# Designing an antibody Fv against a Microbacteriaceae DNA-binding protein

The target is a DNA-binding protein from Microbacteriaceae, possibly one domain of it.

Target sequence: MTADLRPRSQPLDYAVKDAAEAVGISPAKLEEIIRRGDVIVRWIDGKRILTVKELLAWLDALPVDKP

Starting design, heavy then light chain: VH: QVQLQESGPGLVAPSQSLSITCTVSGFSLNKKKLNWVRQPPGKGLEWLGMIDGGGTTRYNSALKSRLSISKDNSKSQVFLKMNSLHTDDTARYYCARTEYLTLAYWGQGTTVTVSS VL: DIVLTQSPASLSASVGETVTITCRASGNVDKNVAWYQQKQGKSPQLLVYYAFLLEDGVPSRFSGSGSGTQYSLKINSLQPDDFGSYYCQHNYQYPYTFGGGTKLEIK

Predicted complex (target, then binder):
């Protein structure tokens, strides 16, 4: 018998709650940002996700100093 | 099509100032970050600074007192100024646009030689 | 400032070999590491961002890995076109910094 101890893969995407935690804001704030269209979301069937690539693209567009 | 093109003076005397222009096309400067990077002959890459879409700048800590980055959004141009040049400032100077918080698009660079 | 220590400084390898280049950060950069390839006389080109994501058009024989302060670029089955210089860079906080580079030469 062999034990299948595969290492965990790096996350390629997040559910909205997990993405909000990852970027350090509330889920409610991230929902507002999604509603404005400032960040791109994708769908796995009926589940909404944010890919790491799209999160990074959004973060890259944010101002460095407070406007 | 994203393009970046550096232009500079070529040869500059020590103690004078360097001015380099990066002319961009295919995107709006008010939306993207632009970086300056240099590479002395036969040596590695050195990040000099950046300007974001709103005009905020950040600089290499060792060079901050001599550097100034500015832009003109309407002309699609970003400017690098470096004062009090030394021969050690001889390098190829690149501009690069950030994407994914990394330097995804690079100009071909312009060589500046600081010599008397 | 975060300092990146890249090793080795130079490396000779044959076509078909697998090589690994390492990058150690002086503090946690939380996967905010990019890798660039620079061929003689050319501008740098982005290969990997966020430690493990490949830029579009980069062959899958390139892979990045790491976390915290330790990062690596692996090149499987070296091709003639892969010889040149490689740089790591962090974008965790300003100022950004590059590693010292690795020159990869054909044996």
């Amino acid at each position: 018998m062999t034990a299948d101890l595969r290492p965990r893969s790096q996350p390629l995407d997040y559910a909205v709650k997990d993405a909000a935690e990852a970027v350090g804001i509330s889920p409610a704030k991230l929902e507002e940002i999604i509603r404005r269209g400032d960040v791109i979301v994708r769908w796995i069937d009926g589940k909404r996700i944010l890919t790491v690539k799209e999160l990074l693209a959004w973060l890259d567009a944010l101002p460095v100093d407070k406007p | 099509q994203v393009q970046l093109q550096e232009s500079g003076p070529g040869l500059v005397a020590p103690s004078q100032s360097l001015s380099i222009t990066c002319t961009v096309s295919g995107f709006s400067l008010n939306k993207k970050k632009l970086n300056w990077v240099r590479q002395p002959p036969g040596k590695g890459l050195e990040w000099l600074g950046m300007i974001d879409g709103g005009g905020t700048t950040r600089y290499n800590s060792a060079l901050k007192s001599r550097l100034s980055i500015s832009k003109d959004n309407s002309k699609s141009q970003v400017f690098l100024k470096m004062n009090s040049l030394h021969t050690d400032d001889t390098a190829r100077y690149y501009c690069a646009r950030t994407e994914y918080l990394t330097l995804a698009y690079w100009g071909q660079g312009t060589t500046v030689t600081v010599s008397s | 400032d975060i300092v990146l220590t890249q090793s080795p400084a130079s490396l000779s390898a044959s076509v078909g070999e697998t090589v690994t280049i390492t990058c150690r950060a002086s503090g946690n950069v939380d996967k905010n590491v990019a890798w660039y390839q620079q061929k003689q006389g050319k501008s740098p080109q982005l290969l990997v961002y966020y430690a493990f994501l490949l830029e579009d058009g980069v062959p899958s024989r390139f892979s990045g890995s790491g976390s915290g302060t330790q990062y690596s670029l692996k090149i499987n089955s070296l091709q003639p076109d892969d010889f040149g210089s490689y740089y790591c860079q962090h974008n965790y906080q300003y100022p950004y910094t590059f590693g010292g580079g690795t020159k990869l030469e054909i044996k």

Every structure and every binding outcome described here was computed by a structure prediction model; none was measured in an assay. Residues are numbered sequentially along each chain.

## The light chain at V64 and V52

The first edit was light Y94I, in CDR-L3. In the starting design, the first incumbent, light Y94 laid its aromatic ring against target V64. The mutant is a far poorer predicted binder, so the incumbent stayed. The model could not place light I94 reliably, and no contact can be read for it. Isoleucine is greasy like the surface it faced, but it is smaller and has no ring, so lost aromatic surface is a plausible reason.

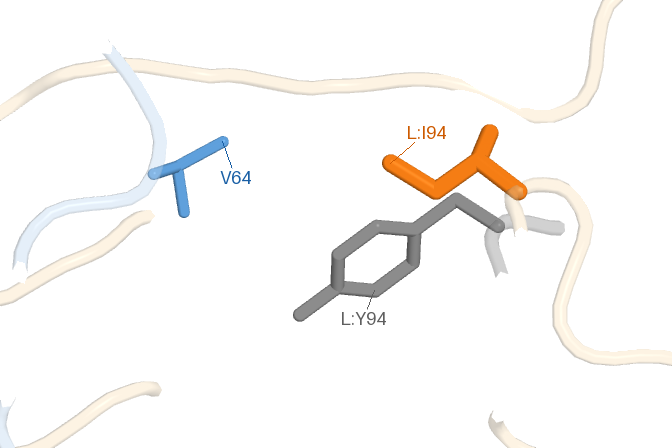
Light Y94I beside target V64, with the old side chain in gray, the new one in orange and the target in blue. The close-ups each come from a single predicted structure, whose polar contacts are dashed; a bond that most other predictions lack is treated as absent in the text.

Next came light L53H, in CDR-L2. Light L53 had rested on target V52, one greasy side chain against another. The histidine mutant is expected to be a weaker binder, and the incumbent was kept. Light H53 had no dependable position in the model. Histidine is more polar than leucine, which probably makes it a less comfortable neighbor for a valine.

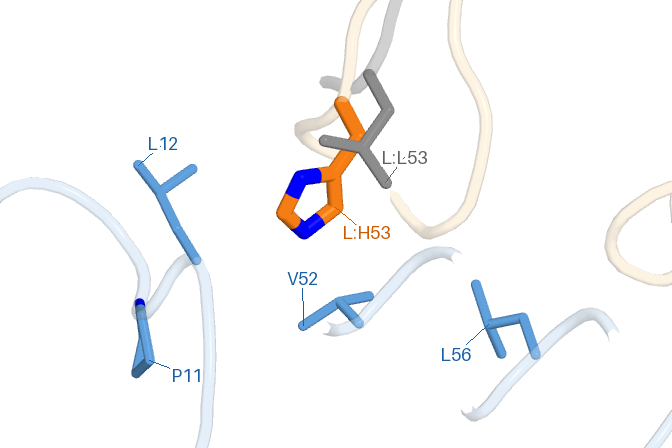
Light L53H with target residues P11, L12, V52 and L56.

## The heavy chain at D60 and V64

Heavy E99N changed a CDR-H3 residue that sat close to target D60, placing two negative charges near each other. Predicted affinity was essentially unchanged, and the incumbent stayed in place. Heavy N99 made only slight contact with target D60. Nearby, the side chain of heavy K33 gained a hydrogen bond to the backbone of target L62, while heavy T98 exchanged its packing against target D60 for a hydrogen bond to it. Removing the like charge might have been expected to help, but the contacts don't show why the net effect was so small.

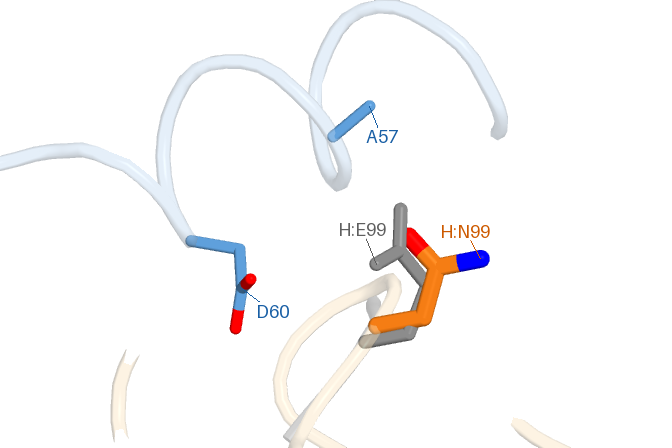
Heavy E99N with target residues A57 and D60.

Heavy T56R was an edit in CDR-H2, where the threonine had lain against target V64 and D65. This mutant is a poorer predicted binder, and the incumbent was retained. On paper little was lost: heavy R56 still lay against V64 and D65, and neighboring heavy R58 gained a hydrogen bond to the backbone of V64. The contacts therefore don't explain the decline, though the bulk of arginine may be awkward in this spot.

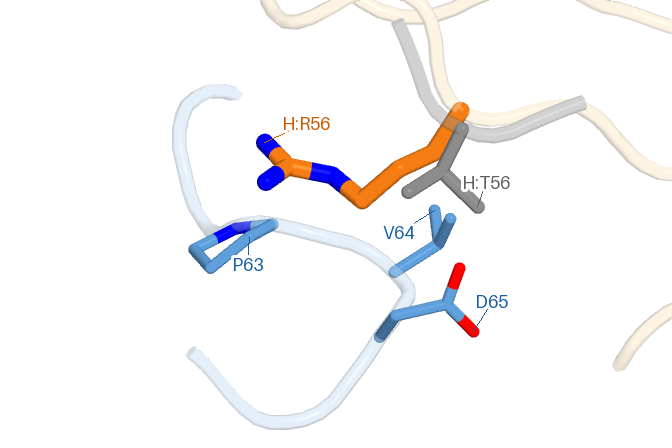
Heavy T56R with target residues P63, V64 and D65.

## Heavy D52 and light CDR-L2

Two edits were then made together, heavy D52I/light Y50V. Heavy D52, in CDR-H2, had packed on target V64 while its side chain hydrogen-bonded to that residue's backbone. Light Y50, in CDR-L2, had covered target V52 and L56. The pair is predicted to weaken binding greatly, so neither edit was carried forward. Neither new residue was placed with confidence. Isoleucine cannot make aspartate's side-chain hydrogen bond, and valine offers much less surface than tyrosine; either loss could matter, and this mutant cannot separate them.

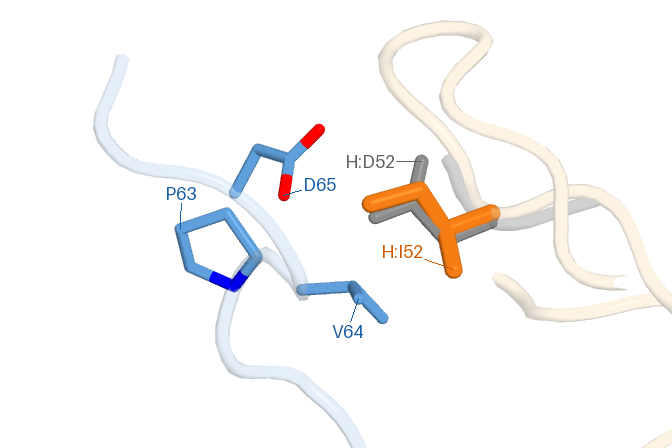
Heavy D52I laid onto the earlier design's pose, with target residues P63, V64 and D65.

Another pair followed, light Y50N/F52R. Light Y50 was again the residue covering target V52 and L56, while light F52, two positions along in the same loop, packed on target Q10. Predicted affinity fell sharply, and the incumbent remained. The model gave no trustworthy position for light N50 or light R52. Two aromatic rings had been replaced by polar or charged side chains, which likely suit the greasy V52 and L56 patch poorly, but the share owed to each edit is unknown.

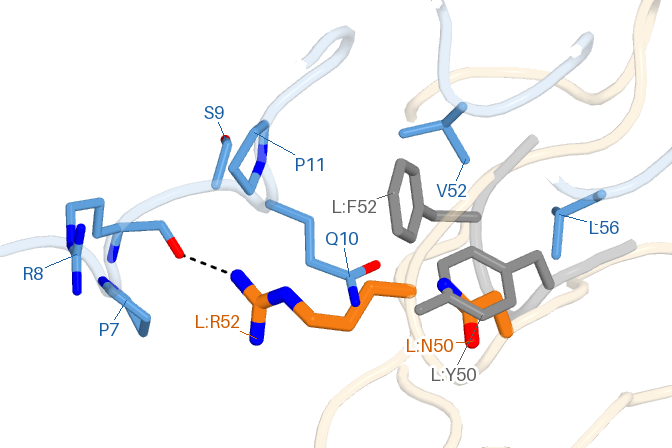
Light Y50N and F52R with target residues P7, R8, S9, Q10, P11, V52 and L56.

## V64 from both chains

Light Y94R returned to the CDR-L3 position whose tyrosine packed on target V64. The arginine mutant is expected to be a much weaker binder, and the incumbent held its place. Light R94 could not be located with confidence. Arginine is long enough to reach, but it is charged and has no aromatic ring, so it is probably a poor partner for a small greasy valine.

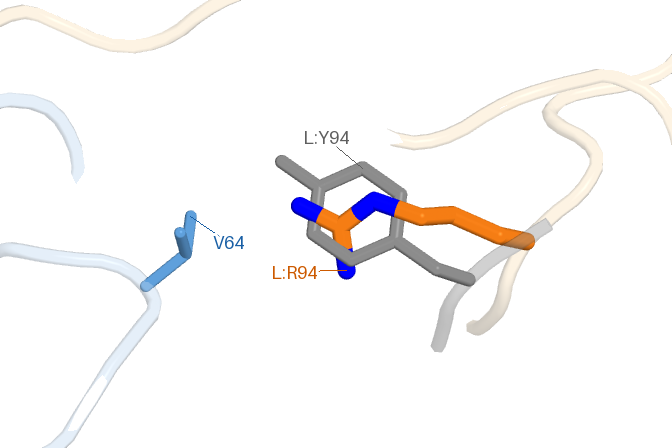
Light Y94R beside target V64.

Heavy D52E tested the CDR-H2 aspartate by itself. This was the residue that both packed on target V64 and hydrogen-bonded to its backbone. The mutant is a far poorer predicted binder, and the edit was dropped. Heavy E52 had no reliable position. Glutamate carries the same negative charge on a longer side chain, so the likely difficulty is length, with the acid group no longer fitting where aspartate's did.

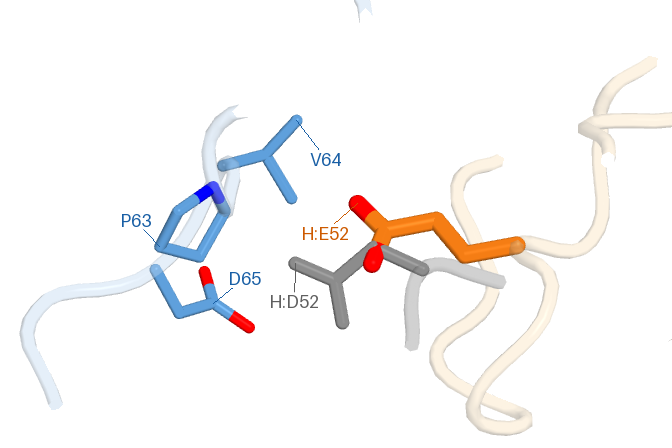
Heavy D52E with target residues P63, V64 and D65.

Heavy T56G removed the threonine side chain that had lain against target V64 and D65. The mutant is predicted to strengthen binding, and it became the new incumbent. Heavy G56 itself kept only marginal contact with the two target residues. Around it, heavy M50 now packed on V64, and the side chain of heavy R58 hydrogen-bonded to the V64 backbone, although heavy D52 lost its packing there. Farther away, light K31 came to rest on target Q10. One reading is that the smaller residue left its neighbors more room to approach V64.

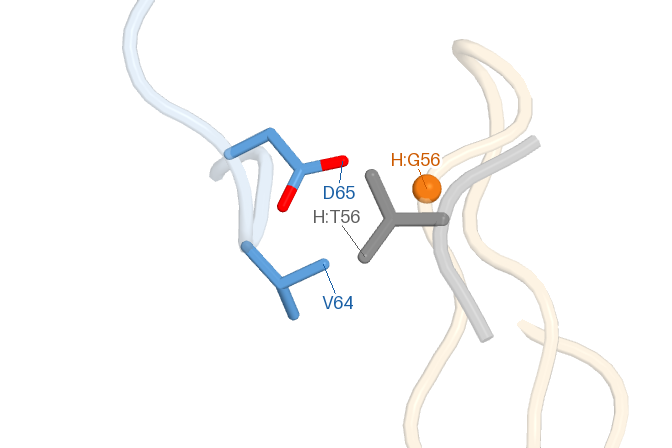
Heavy T56G with target residues V64 and D65.

## The light chain along Q10 and the helix

The next mutant carried light K31T/Y49M. In the incumbent, light K31 of CDR-L1 packed on target Q10, and light Y49, a framework residue, packed on target L56. Predicted affinity barely moved, so the incumbent was kept. Light T31 still touched Q10 and added a hydrogen bond to it. Light M49 shifted to target K53, and heavy Y100 gained packing on target A57. Contacts were exchanged more than lost, which may be why the result was level, though the two edits could also have offset each other.

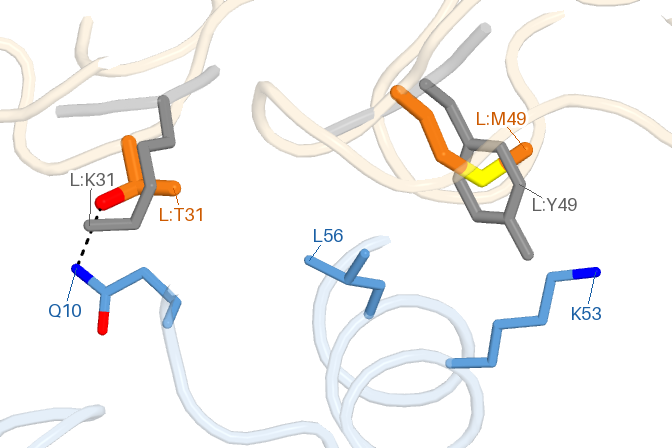
Light K31T and Y49M with target residues Q10, K53 and L56.

Light F52Y went into CDR-L2, where the phenylalanine had packed on target Q10. The tyrosine mutant is a better predicted binder, and it took over as the incumbent. Light Y52 packed on both Q10 and P11, and its side chain hydrogen-bonded to the backbone of P11. Light K31 gave up its packing on Q10 for a hydrogen bond to the backbone of target S9. Tyrosine keeps phenylalanine's ring and adds a hydroxyl, so the likely benefit is a polar contact gained with no aromatic surface given up.

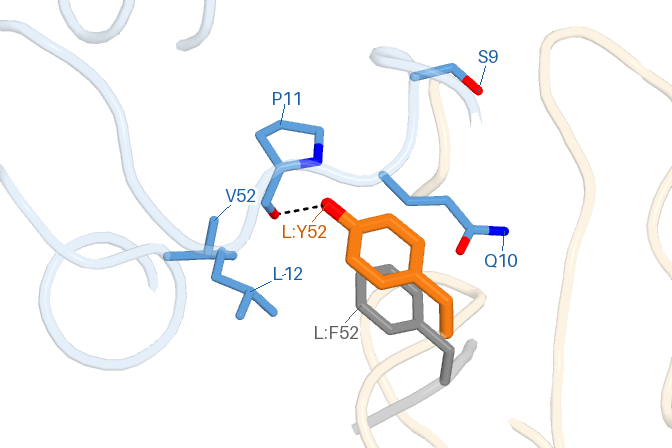
Light F52Y with target residues S9, Q10, P11, L12 and V52.

## V64 again, from CDR-H2 and CDR-L3

Heavy G56H put a side chain back at a position where the glycine had only brushed target V64 and D65. The mutant is expected to be a weaker binder, and the incumbent kept glycine. Heavy H56 did pack on both V64 and D65, so more contact at this position did not bring a better prediction. As with arginine here, size is the probable problem.

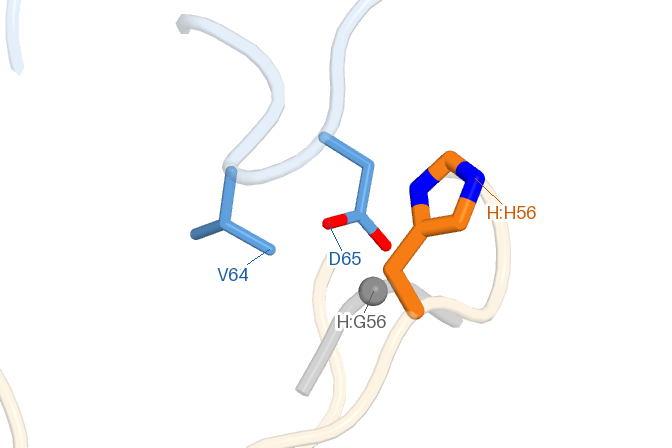
Heavy G56H with target residues V64 and D65.

Light Y94F kept an aromatic ring in CDR-L3 and removed only the hydroxyl from the tyrosine that packed on target V64. The two versions are predicted to bind about equally well, and the incumbent stayed. Light F94 packed on V64 just as the tyrosine had, and the side chain of heavy K33 gained a hydrogen bond to the backbone of target L62. The ring, more than the hydroxyl, seems to be what matters beside this valine.

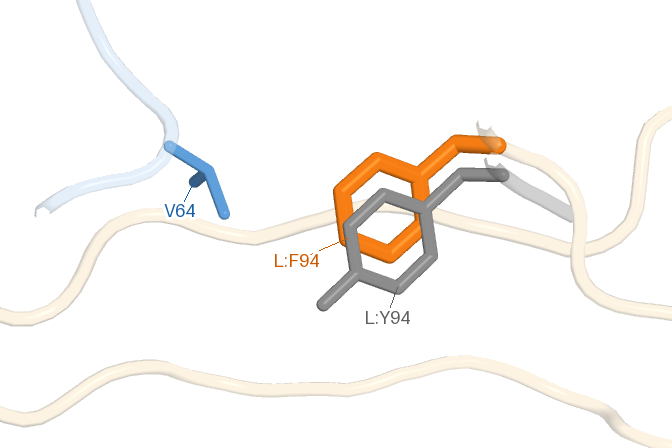
Light Y94F beside target V64.

## CDR-H2 and CDR-H3 around D60

Heavy G53Q/E99H joined an edit in CDR-H2 to one in CDR-H3. Heavy G53 had no steady contact with the target, and heavy E99 was still the acid sitting near target D60. Together the edits are predicted to strengthen binding, and the mutant became the incumbent. The side chain of heavy Q53 hydrogen-bonded to the backbone of D60 and packed on target A61, while heavy H99 made only light contact with D60.

Other contacts moved too. Heavy K33 hydrogen-bonded to the backbone of L62, heavy D52 packed on V64 again, and heavy Y100 reached A57, but the backbone of heavy L101 lost its hydrogen bond to D60. The new glutamine contacts and the removal of a like charge are both plausible contributors. No mutant tested either edit alone in this background, so the credit stays shared.

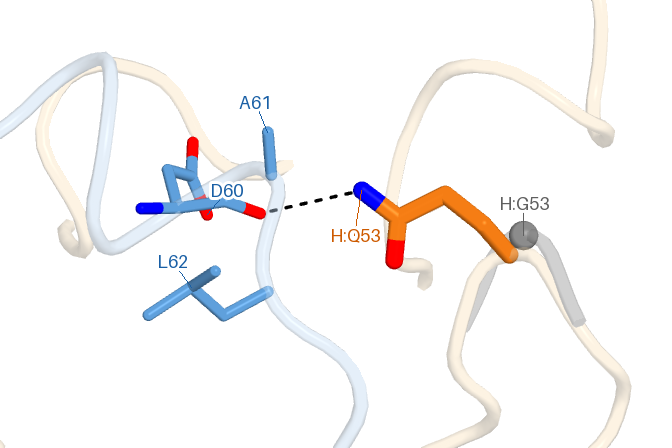
Heavy G53Q with target residues D60, A61 and L62.

Heavy G54R altered the next CDR-H2 residue, another glycine without a steady target contact. Predicted affinity stayed about level, and the edit was not carried forward. Heavy R54 did find something to touch, packing on target P63. That contact is probably worth little, since a proline gives arginine's charge nothing to pair with.

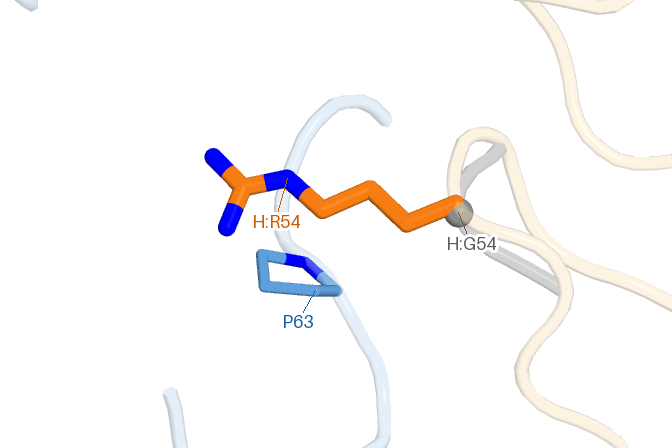
Heavy G54R beside target P63.

Heavy L101S replaced a CDR-H3 leucine that packed on target L59 and D60. The serine mutant is a poorer predicted binder, so the leucine remained. The side chain of heavy S101 formed a hydrogen bond to the backbone of target L56, but the packing on L59 and D60 was gone. Serine is small and polar, and one hydrogen bond probably did not make up for the lost greasy surface.

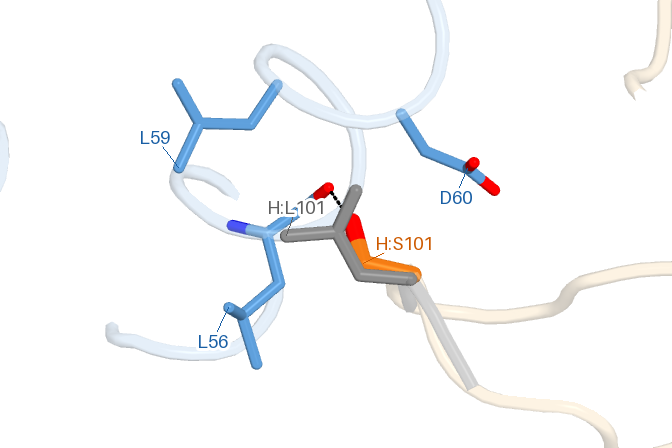
Heavy L101S with target residues L56, L59 and D60.

Heavy R58K swapped one positively charged CDR-H2 residue for another. Heavy R58 had packed on target V64, hydrogen-bonded to its backbone and formed a salt bridge with target D65. The mutant is predicted to bind about as well as the incumbent, which was left unchanged. Heavy K58 kept only the packing on V64. The contacts alone would suggest a loss, so they don't explain the level result; the retained positive charge near D65 may still have helped.

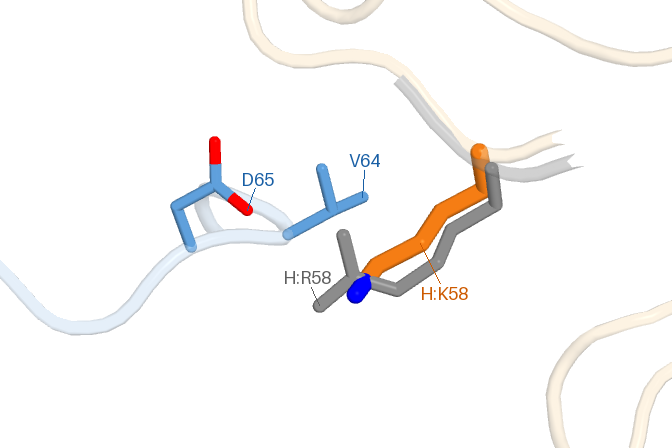
Heavy R58K with target residues V64 and D65.

## The final design

The overall best is the mutant that introduced heavy G53Q/E99H, which also carries heavy T56G and light F52Y. It is predicted to be a far stronger binder than the starting design, and the model is confident in its interface.

Final design, heavy then light chain: VH: QVQLQESGPGLVAPSQSLSITCTVSGFSLNKKKLNWVRQPPGKGLEWLGMIDQGGGTRYNSALKSRLSISKDNSKSQVFLKMNSLHTDDTARYYCARTHYLTLAYWGQGTTVTVSS VL: DIVLTQSPASLSASVGETVTITCRASGNVDKNVAWYQQKQGKSPQLLVYYAYLLEDGVPSRFSGSGSGTQYSLKINSLQPDDFGSYYCQHNYQYPYTFGGGTKLEIK

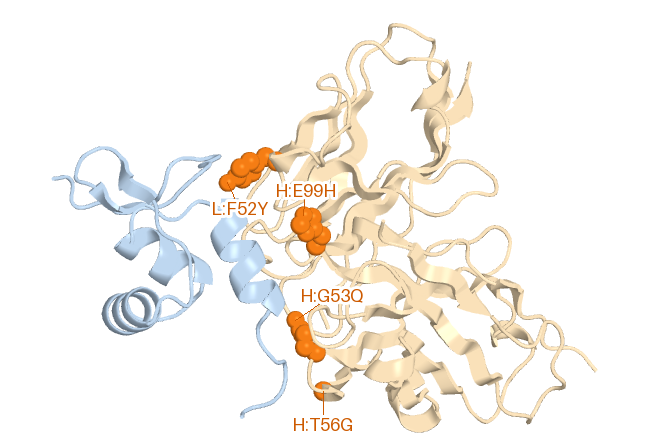
The whole final complex, with the target in pale blue, the binder in pale orange and the side chains that differ from the start as orange spheres.

## What this target wants from a binder

Target V64 is the center of the heavy-chain contacts and is also covered by the light chain. At heavy 52, the predictions favor aspartate, whose side chain can pack on V64 and hydrogen-bond to its backbone. The longer glutamate was far worse by itself, and isoleucine was far worse alongside a second edit. At light 94 they favor an aromatic ring: tyrosine and phenylalanine came out level, while isoleucine and arginine were both far worse.

Heavy 56, also near V64, wants to be small. Glycine was preferred to threonine, and arginine and histidine each lowered the prediction despite touching the target. Heavy 58 accepted either arginine or lysine, so the salt bridge to D65 does not appear essential.

Along the target's helical surface, the predictions favor greasy side chains: leucine at heavy 101 against L59, and leucine at light 53 against V52. A polar replacement was worse at each. Light Y50 covers V52 and L56 and looks worth keeping, but it was changed only together with other residues, so its own importance is unproven.

Near Q10 and P11, tyrosine at light 52 was favored over phenylalanine, combining a ring with a hydrogen bond to the backbone. Around D60, glutamine at heavy 53 and histidine at heavy 99 improved the prediction as a pair. Removing the acid at heavy 99 with asparagine, in the starting design, had changed little, so easing the charge clash is not a dependable gain in itself.

The changes to avoid are bulk at heavy 56, a longer acid at heavy 52, and loss of the ring at light 94. New contacts also deserve caution: arginine at heavy 54 and histidine at heavy 56 both gained them, and neither improved the predicted binding.